A phenylalanine lies on a β-strand among several glutamates, giving this site an oily patch with acidic edges. It belongs to the target, [ribosomal protein bS18]-alanine N-acetyltransferase from Lactobacillales.

The target sequence is: MIVTKENYEPLELAGKLYEVAEKSYLHGSPWNQKQFQEDLVNPYSQYLIWLEETKIIGFIAFHQIFDEIEVMHVVVLPAYQGGKIGYALFLQLNQQAKKAEIRQIFLEVRQSNKVARHLYEKSGFEVIGERENYYQNPVEKAILMVKKR

The starting minibinder, which meets it with two helices and a loop, is: GEEERQLAAFIEAIAHRARFVDPGSGKTDEEAFVIVAVKYLKGALPKEGLSDEEITAKAKELYERYLELQAAQ

Backbone model:
């Protein structure tokens, strides 16, 4: 089932999200636990969290301000990748975006992350640009993508 | 305080969004920031009766604040 950040204390949730991200990103979590904690109290942040019983299996972290969304994380534990959890989370985000009359959704992704880029393209995102040396550890180009509604 | 936290979050949202303004166009960081800030200020202040010039001036003030926040890190 899908829940939101309001179901948790921010400090507790930050630890759980960091653990899932650390296990799921190829190069480890882009955010440390303190950064998750800070984002959880950001007034624009929202989280769609996939639970199986009490275990967090994956999540989307995003910022929503006025008629726009920026996706910050799309994460699924490795054992559950290749299934439909990432797709289901993205469908829920799109349903919320339609309801809120969101006009554009933005994201950045490592150039080398072909699996994520393919998922985003299938979800209606288009490349609008690139930024050199955007990511660190390792240094890598970011692909900038937008989905217009 | 809470007001400062909310202002910082608003400024950071503008800065994040500015990264997507016409990538590769040659716009300066300030130009991209001000474009987004004007849009967001118009959304936040629809009944304030501010002119476009007054909104732009506020957007530039937010950019100066953003530079201060970056320097404090």
């Amino acid at each position: 089932m899908i829940v939101t950040k309001e179901n948790y204390e921010p400090l507790e949730l930050a630890g759980k999200l960091y653990e899932v991200a650390e296990k799921s990103y190829l190069h480890g979590s882009p955010w440390n636990q303190k950064q998750f904690q800070e984002d959880l109290v950001n007034p624009y942040s929202q989280y769609l969290i996939w639970l199986e019983e009490t275990k967090i299996i994956g999540f989307i972290a995003f910022h929503q301000i006025f008629d726009e969304i920026e996706v910050m994380h799309v994460v699924v534990l490795p054992a559950y990748q290749g299934g439909k959890i990432g797709y289901a989370l993205f469908l829920q985000l799109n349903q919320q975006a339609k309801k809120a009359e969101i006009r554009q959704i933005f994201l950045e992704v490592r150039q080398s992350n072909k699996v994520a880029r393919h998922l985003y393209e299938k979800s209606g995102f288009e490349v609008i640009g690139e930024r050199e040396n955007y990511y660190q550890n390792p240094v890598e180009k970011a692909i900038l993508m937008v989905k217009k509604r | 305080g809470e007001e400062e936290r909310q202002l910082a979050a608003f400024i950071e949202a503008i800065a994040h969004r500015a990264r997507f303004v016409d990538p590769g166009s040659g716009k300066t960081d300030e130009e991209a920031f001000v474009i987004v800030a004007v849009k967001y200020l118009k959304g936040a202040l629809p009944k304030e009766g501010l002119s476009d010039e007054e909104i732009t001036a506020k957007a530039k003030e937010l950019y100066e604040r953003y530079l201060e926040l970056q320097a404090a890190q």

All structures and outcomes here are computed, and only experiments could confirm them. Each step alters the reference, meaning the best design so far, and is judged against it.

What does R17K do in the binder's first helix? It is far inferior by the score. Arg17 rests against the target's Glu68 and Phe106 and forms a salt bridge with Glu68, whereas the lysine variant cannot be placed reliably. Charge alone seems insufficient, perhaps because lysine lacks arginine's reach and flat guanidinium group.

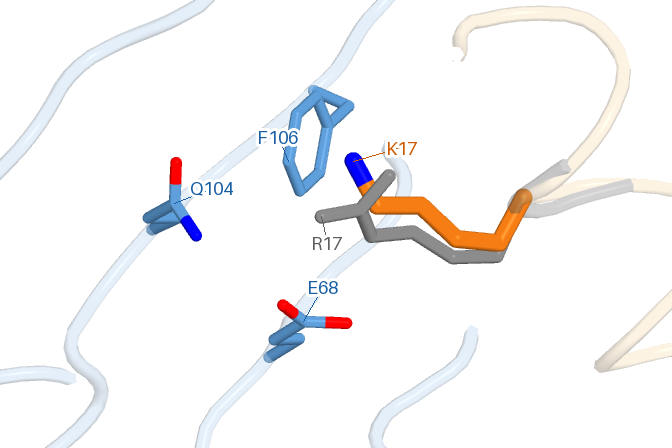
R17K is overlaid on the earlier pose, with the old side chain gray, the new one orange, and target Glu68, Gln104 and Phe106 blue. Throughout, dashed lines are the polar contacts of just the one model drawn; the description keeps to bonds found in a majority of the models.

How about A9G/F10K, earlier in that helix? By the score, the pair is much inferior. Ala9 touches the target's Pro43 and Tyr44, and Phe10 its Ile65; after the swaps, no convincing arrangement emerges. Glycine may loosen the helix, or lysine may suit a nonpolar neighbor poorly, but the effects cannot be separated.

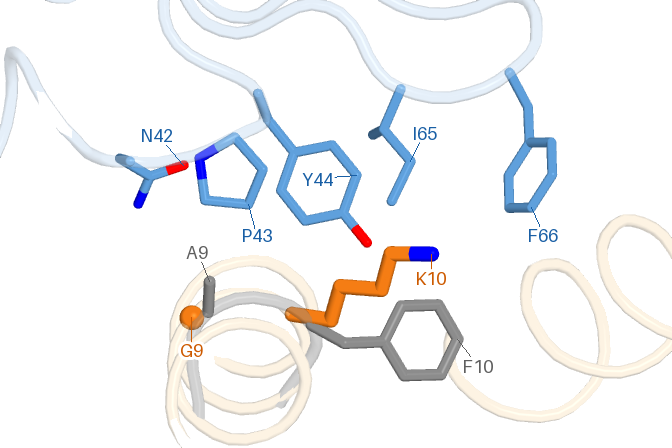
A9G/F10K is laid onto the earlier pose near target Pro43, Tyr44 and Ile65.

Can a ring replace the binder's Arg17, as in R17H? The result is inferior by the score. Histidine contacts the target's Ile65 and Phe106 and hydrogen-bonds to Glu68 and Glu70, but the salt bridge disappears and several contacts elsewhere rearrange. Together with the lysine result, this suggests that both arginine's charge and its shape matter.

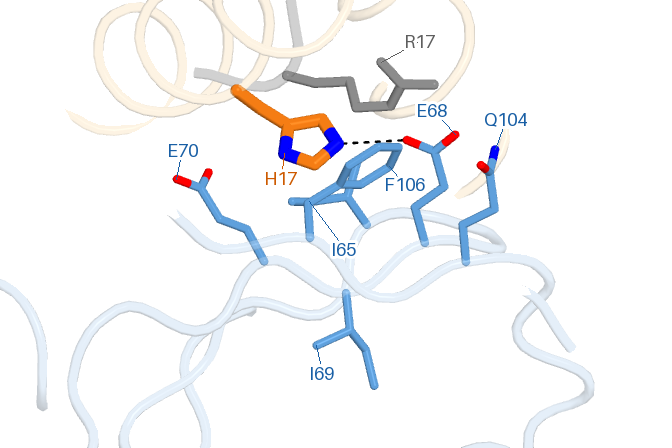
R17H is shown with target Ile65, Glu68, Glu70 and Phe106.

What follows from K39H/A44M in the second helix? The score is about level, so the reference stands. Lys39's salt bridges to the target's Asp67 and Glu68 give way to histidine's hydrogen bonds with Asp67 and Arg103 and contact with Phe66. Methionine, like Ala44, leans on target Phe66. Gains and losses may cancel.

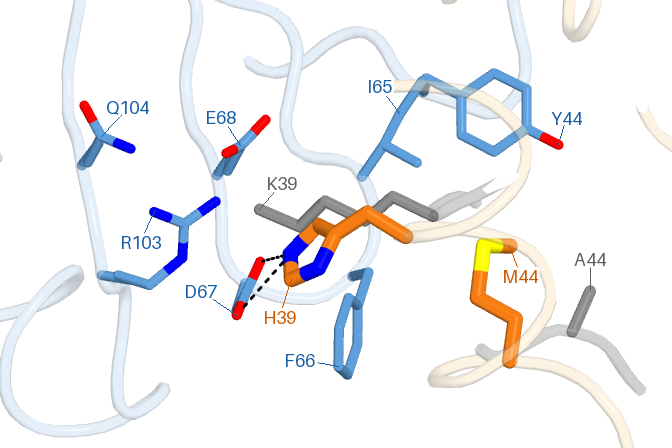
K39H/A44M appears beside target Phe66, Asp67, Glu68 and Arg103.

And if that position keeps its charge through K39R? This swap is inferior by the score. Lysine pairs with both Asp67 and Glu68 of the target, arginine only with Glu68. Leaving Asp67 unpartnered is a plausible cost, since the histidine variant still reaches it.

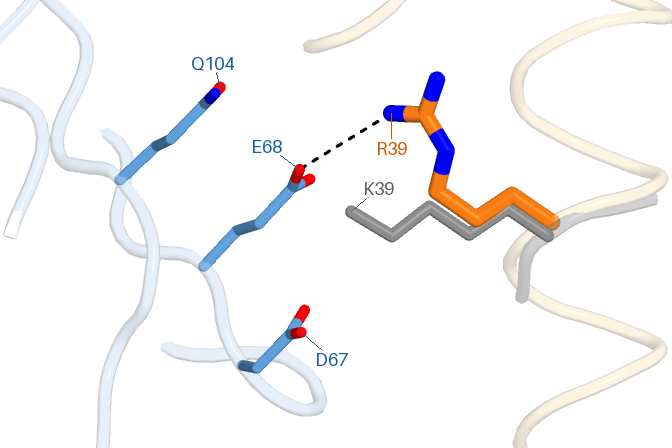
K39R is drawn with target Asp67 and Glu68.

Does an acid, introduced by A44E, change things? The score hardly moves, and the swap is set aside. Alanine's contact with target Phe66 becomes a hydrogen bond to that residue's backbone. The binder's Arg5 and Lys39 also gain contacts, without evident benefit.

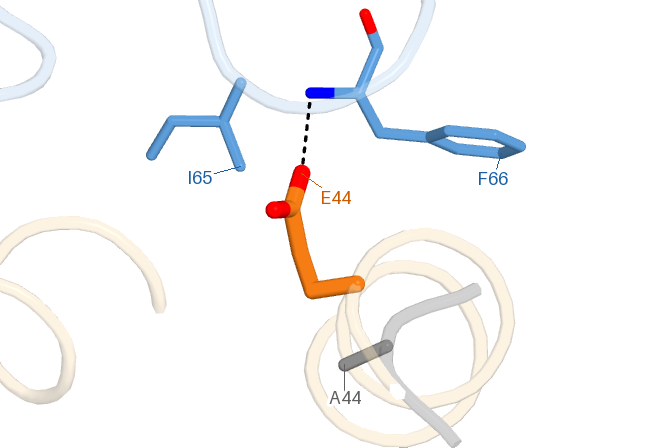
A44E sits beside target Ile65 and Phe66.

What happens with F20I, back in the first helix? The design is greatly inferior by the score. Phe20 nestles among the target's Glu70, Phe106, Leu107, Glu108, Ile128 and Leu144, while isoleucine leaves the binder's placement uncertain. A shorter, branched side chain probably cannot cover this surface as a flat ring does.

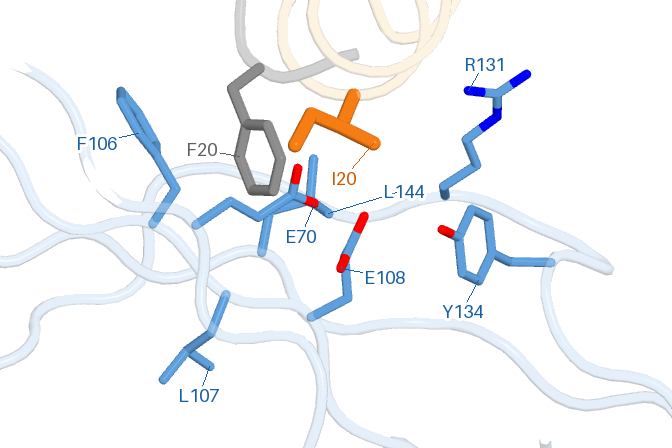
F20I is shown among target Phe106, Leu107, Glu108 and Leu144.

What comes of removing a hydroxyl from the second helix with Y40F? It roughly ties with the reference, which stays. Phenylalanine keeps tyrosine's contacts with the target's Ile65 and Phe66 but lacks its hydrogen bond to Glu68, so that bond looks dispensable.

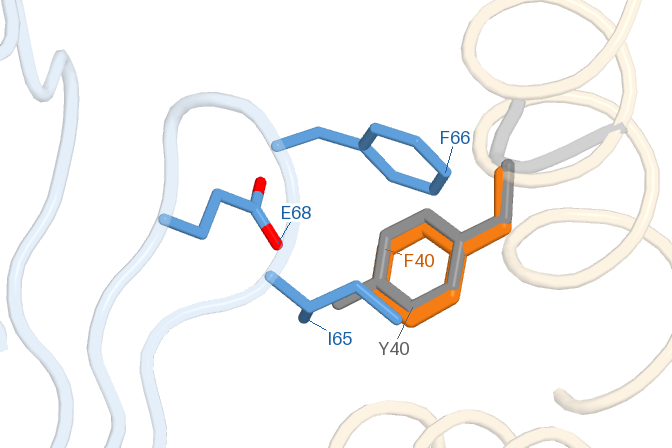
Y40F appears with target Ile65, Phe66 and Glu68.

How does A9L/Y40W fare, with one swap in each helix? It is superior by the score and becomes the reference. Leu9 lies against the target's Asn42 and Pro43, where alanine meets Pro43 and Tyr44. Trp40 stays on target Ile65 and Phe66, without the bond to Glu68. Meanwhile, binder Arg5 gains a hydrogen bond to the backbone of target Val41, and binder Phe10 leaves Ile65. Larger nonpolar surfaces may fit more snugly, though neither swap can be credited alone.

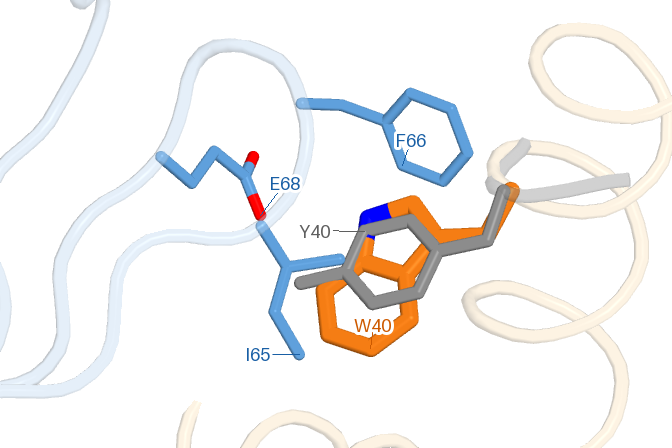
Y40W is drawn against target Ile65, Phe66 and Glu68.

What about shortening the binder's Lys39 with K39S? The score marks it as inferior. Serine makes no lasting contact, and the salt bridges to the target's Asp67 and Glu68 vanish. This again suggests that the acidic pair needs a partner long enough to reach it.

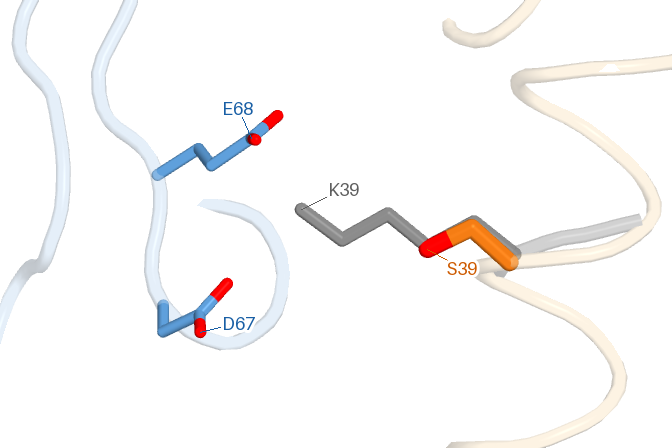
K39S is shown near target Asp67 and Glu68.

And G43K, one helical turn farther along? This design is superior by the score and takes over as the reference. Glycine only grazes target Phe66, whereas lysine lies along it and forms a salt bridge with Asp67, which binder Lys39 releases. The likely benefit is extra packing, with a separate lysine for each acid.

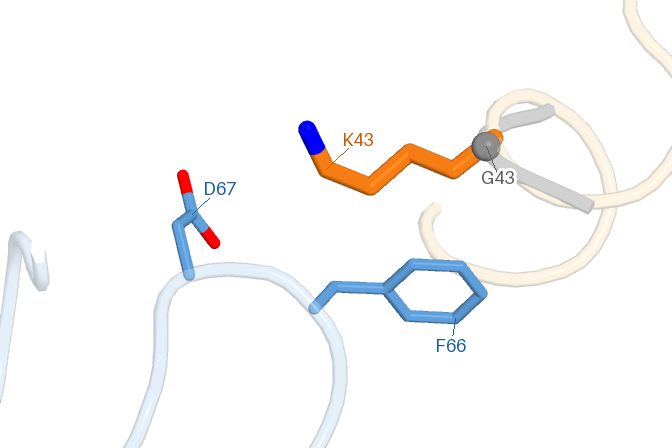
G43K appears beside target Phe66 and Asp67.

How does the binder's loop respond to P23W? The variant proves inferior by the score. Proline fits against the target's Ile128, Gly129 and Leu144; tryptophan, despite its bulk, misses Ile128. Proline's rigidity may also help to shape the loop.

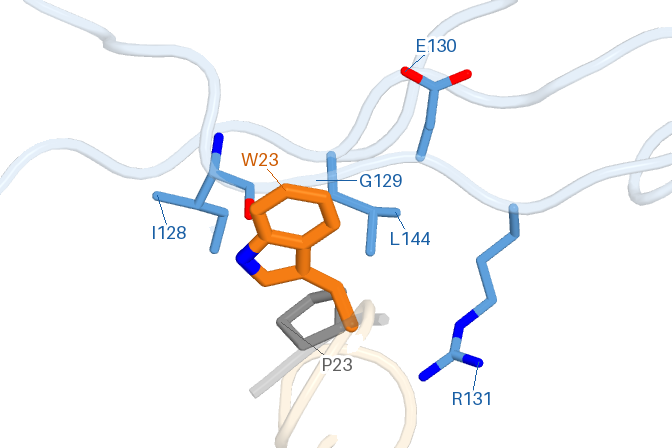
P23W is drawn with target Ile128, Gly129 and Leu144.

Where does F20Q/K43V leave the design? It is far inferior by the score, with no dependable model of the complex. The swaps remove both the ring against the target's Phe106 and Leu144 and the charge paired with its Asp67. The isoleucine result makes the loss of Phe20 a likely cause, but valine may contribute.

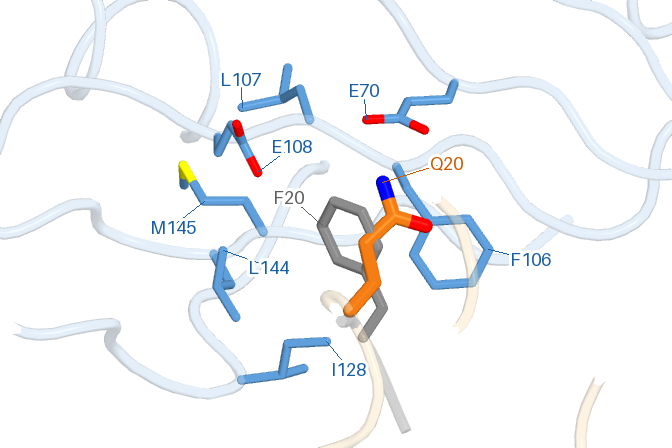
F20Q is overlaid on the earlier pose among target Glu70, Phe106, Leu107 and Leu144.

What is the effect of H16R in the first helix? Superior by the score, it joins the reference. Histidine only brushes the target's Glu70 and Met72, while arginine forms a salt bridge with the former and rests on the latter. Its length and dependable positive charge seem to suit an acid beside a nonpolar side chain.

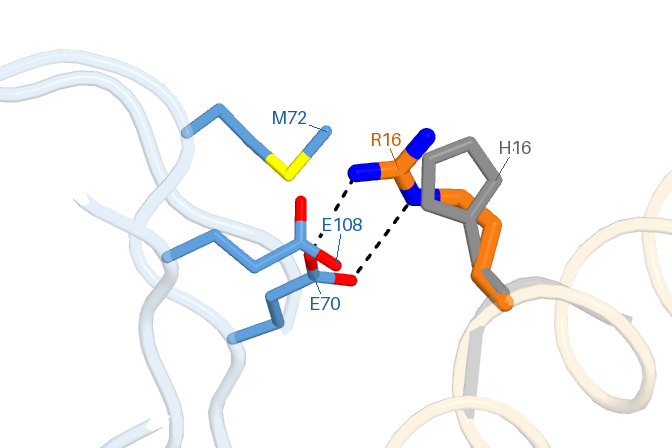
H16R is shown with target Glu70, Met72 and Glu108.

Does reversing a charge with K47D matter? The score is essentially unchanged, and the reference keeps its lysine. Neither residue holds a contact with the target from this binder loop, which probably explains the indifference.

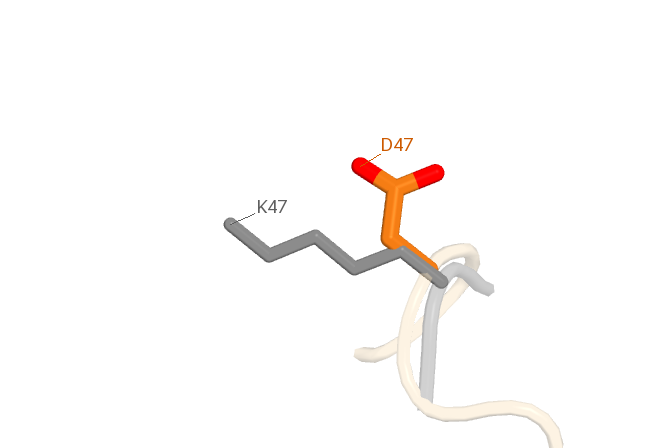
K47D is shown with no target residue close enough to draw.

What of P46A next door? It comes out about even and is not carried forward. Neither proline nor alanine engages the target consistently, and this part of the binder appears not to need proline's stiffness.

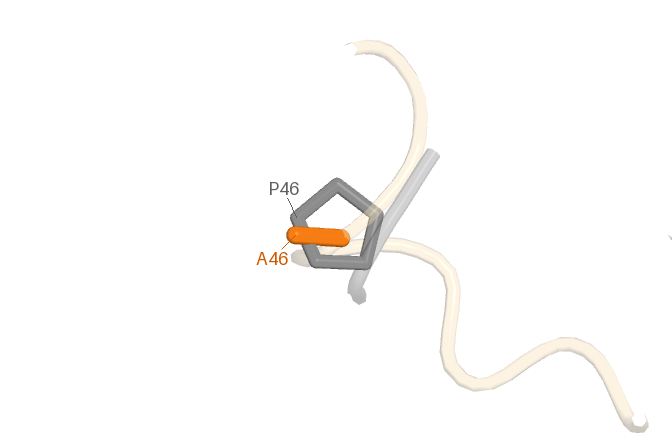
P46A appears without any nearby target residue.

The best design overall carries A9L/H16R/Y40W/G43K. It is far superior to the start by the score, and its interface is predicted with confidence.

Its sequence is: GEEERQLALFIEAIARRARFVDPGSGKTDEEAFVIVAVKWLKKALPKEGLSDEEITAKAKELYERYLELQAAQ

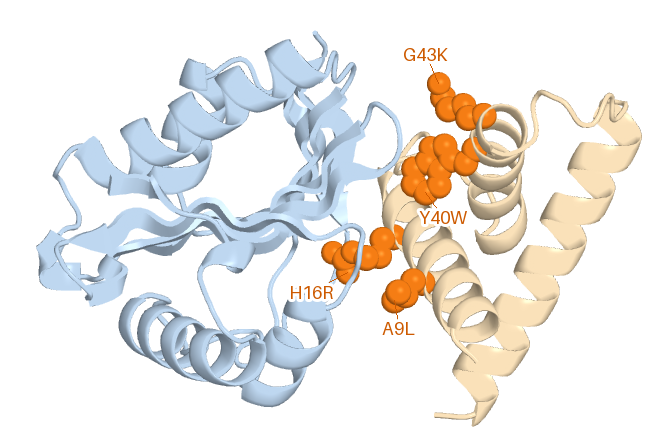
The whole final complex shows the target in pale blue, the binder in pale orange, and the side chains changed by A9L/H16R/Y40W/G43K as orange spheres.

So what does this target want from a binder? The predictions favor an aromatic ring at binder position 20, against the target's Phe106 and Leu144, and arginine at 17, spanning its Phe106 and Glu68. Around these, they favor long, positive side chains facing the target's acids: Arg16 toward Glu70, Lys39 toward Glu68 and Lys43 toward Asp67. Binder Arg19 also pairs with target Glu108, though no step tests it. The binder's Leu9 and Trp40 are favored as a pair, covering target Pro43 and the patch at Ile65 and Phe66, while its Pro23 suits the surface around target Ile128.

Binder positions 44, 46 and 47 tolerate the swaps tried. For predicted binding, the changes to avoid are removing the ring at 20, replacing Arg17 even with lysine, putting tryptophan at 23, combining glycine at 9 with lysine at 10, and leaving the target's Asp67 or Glu68 without a partner.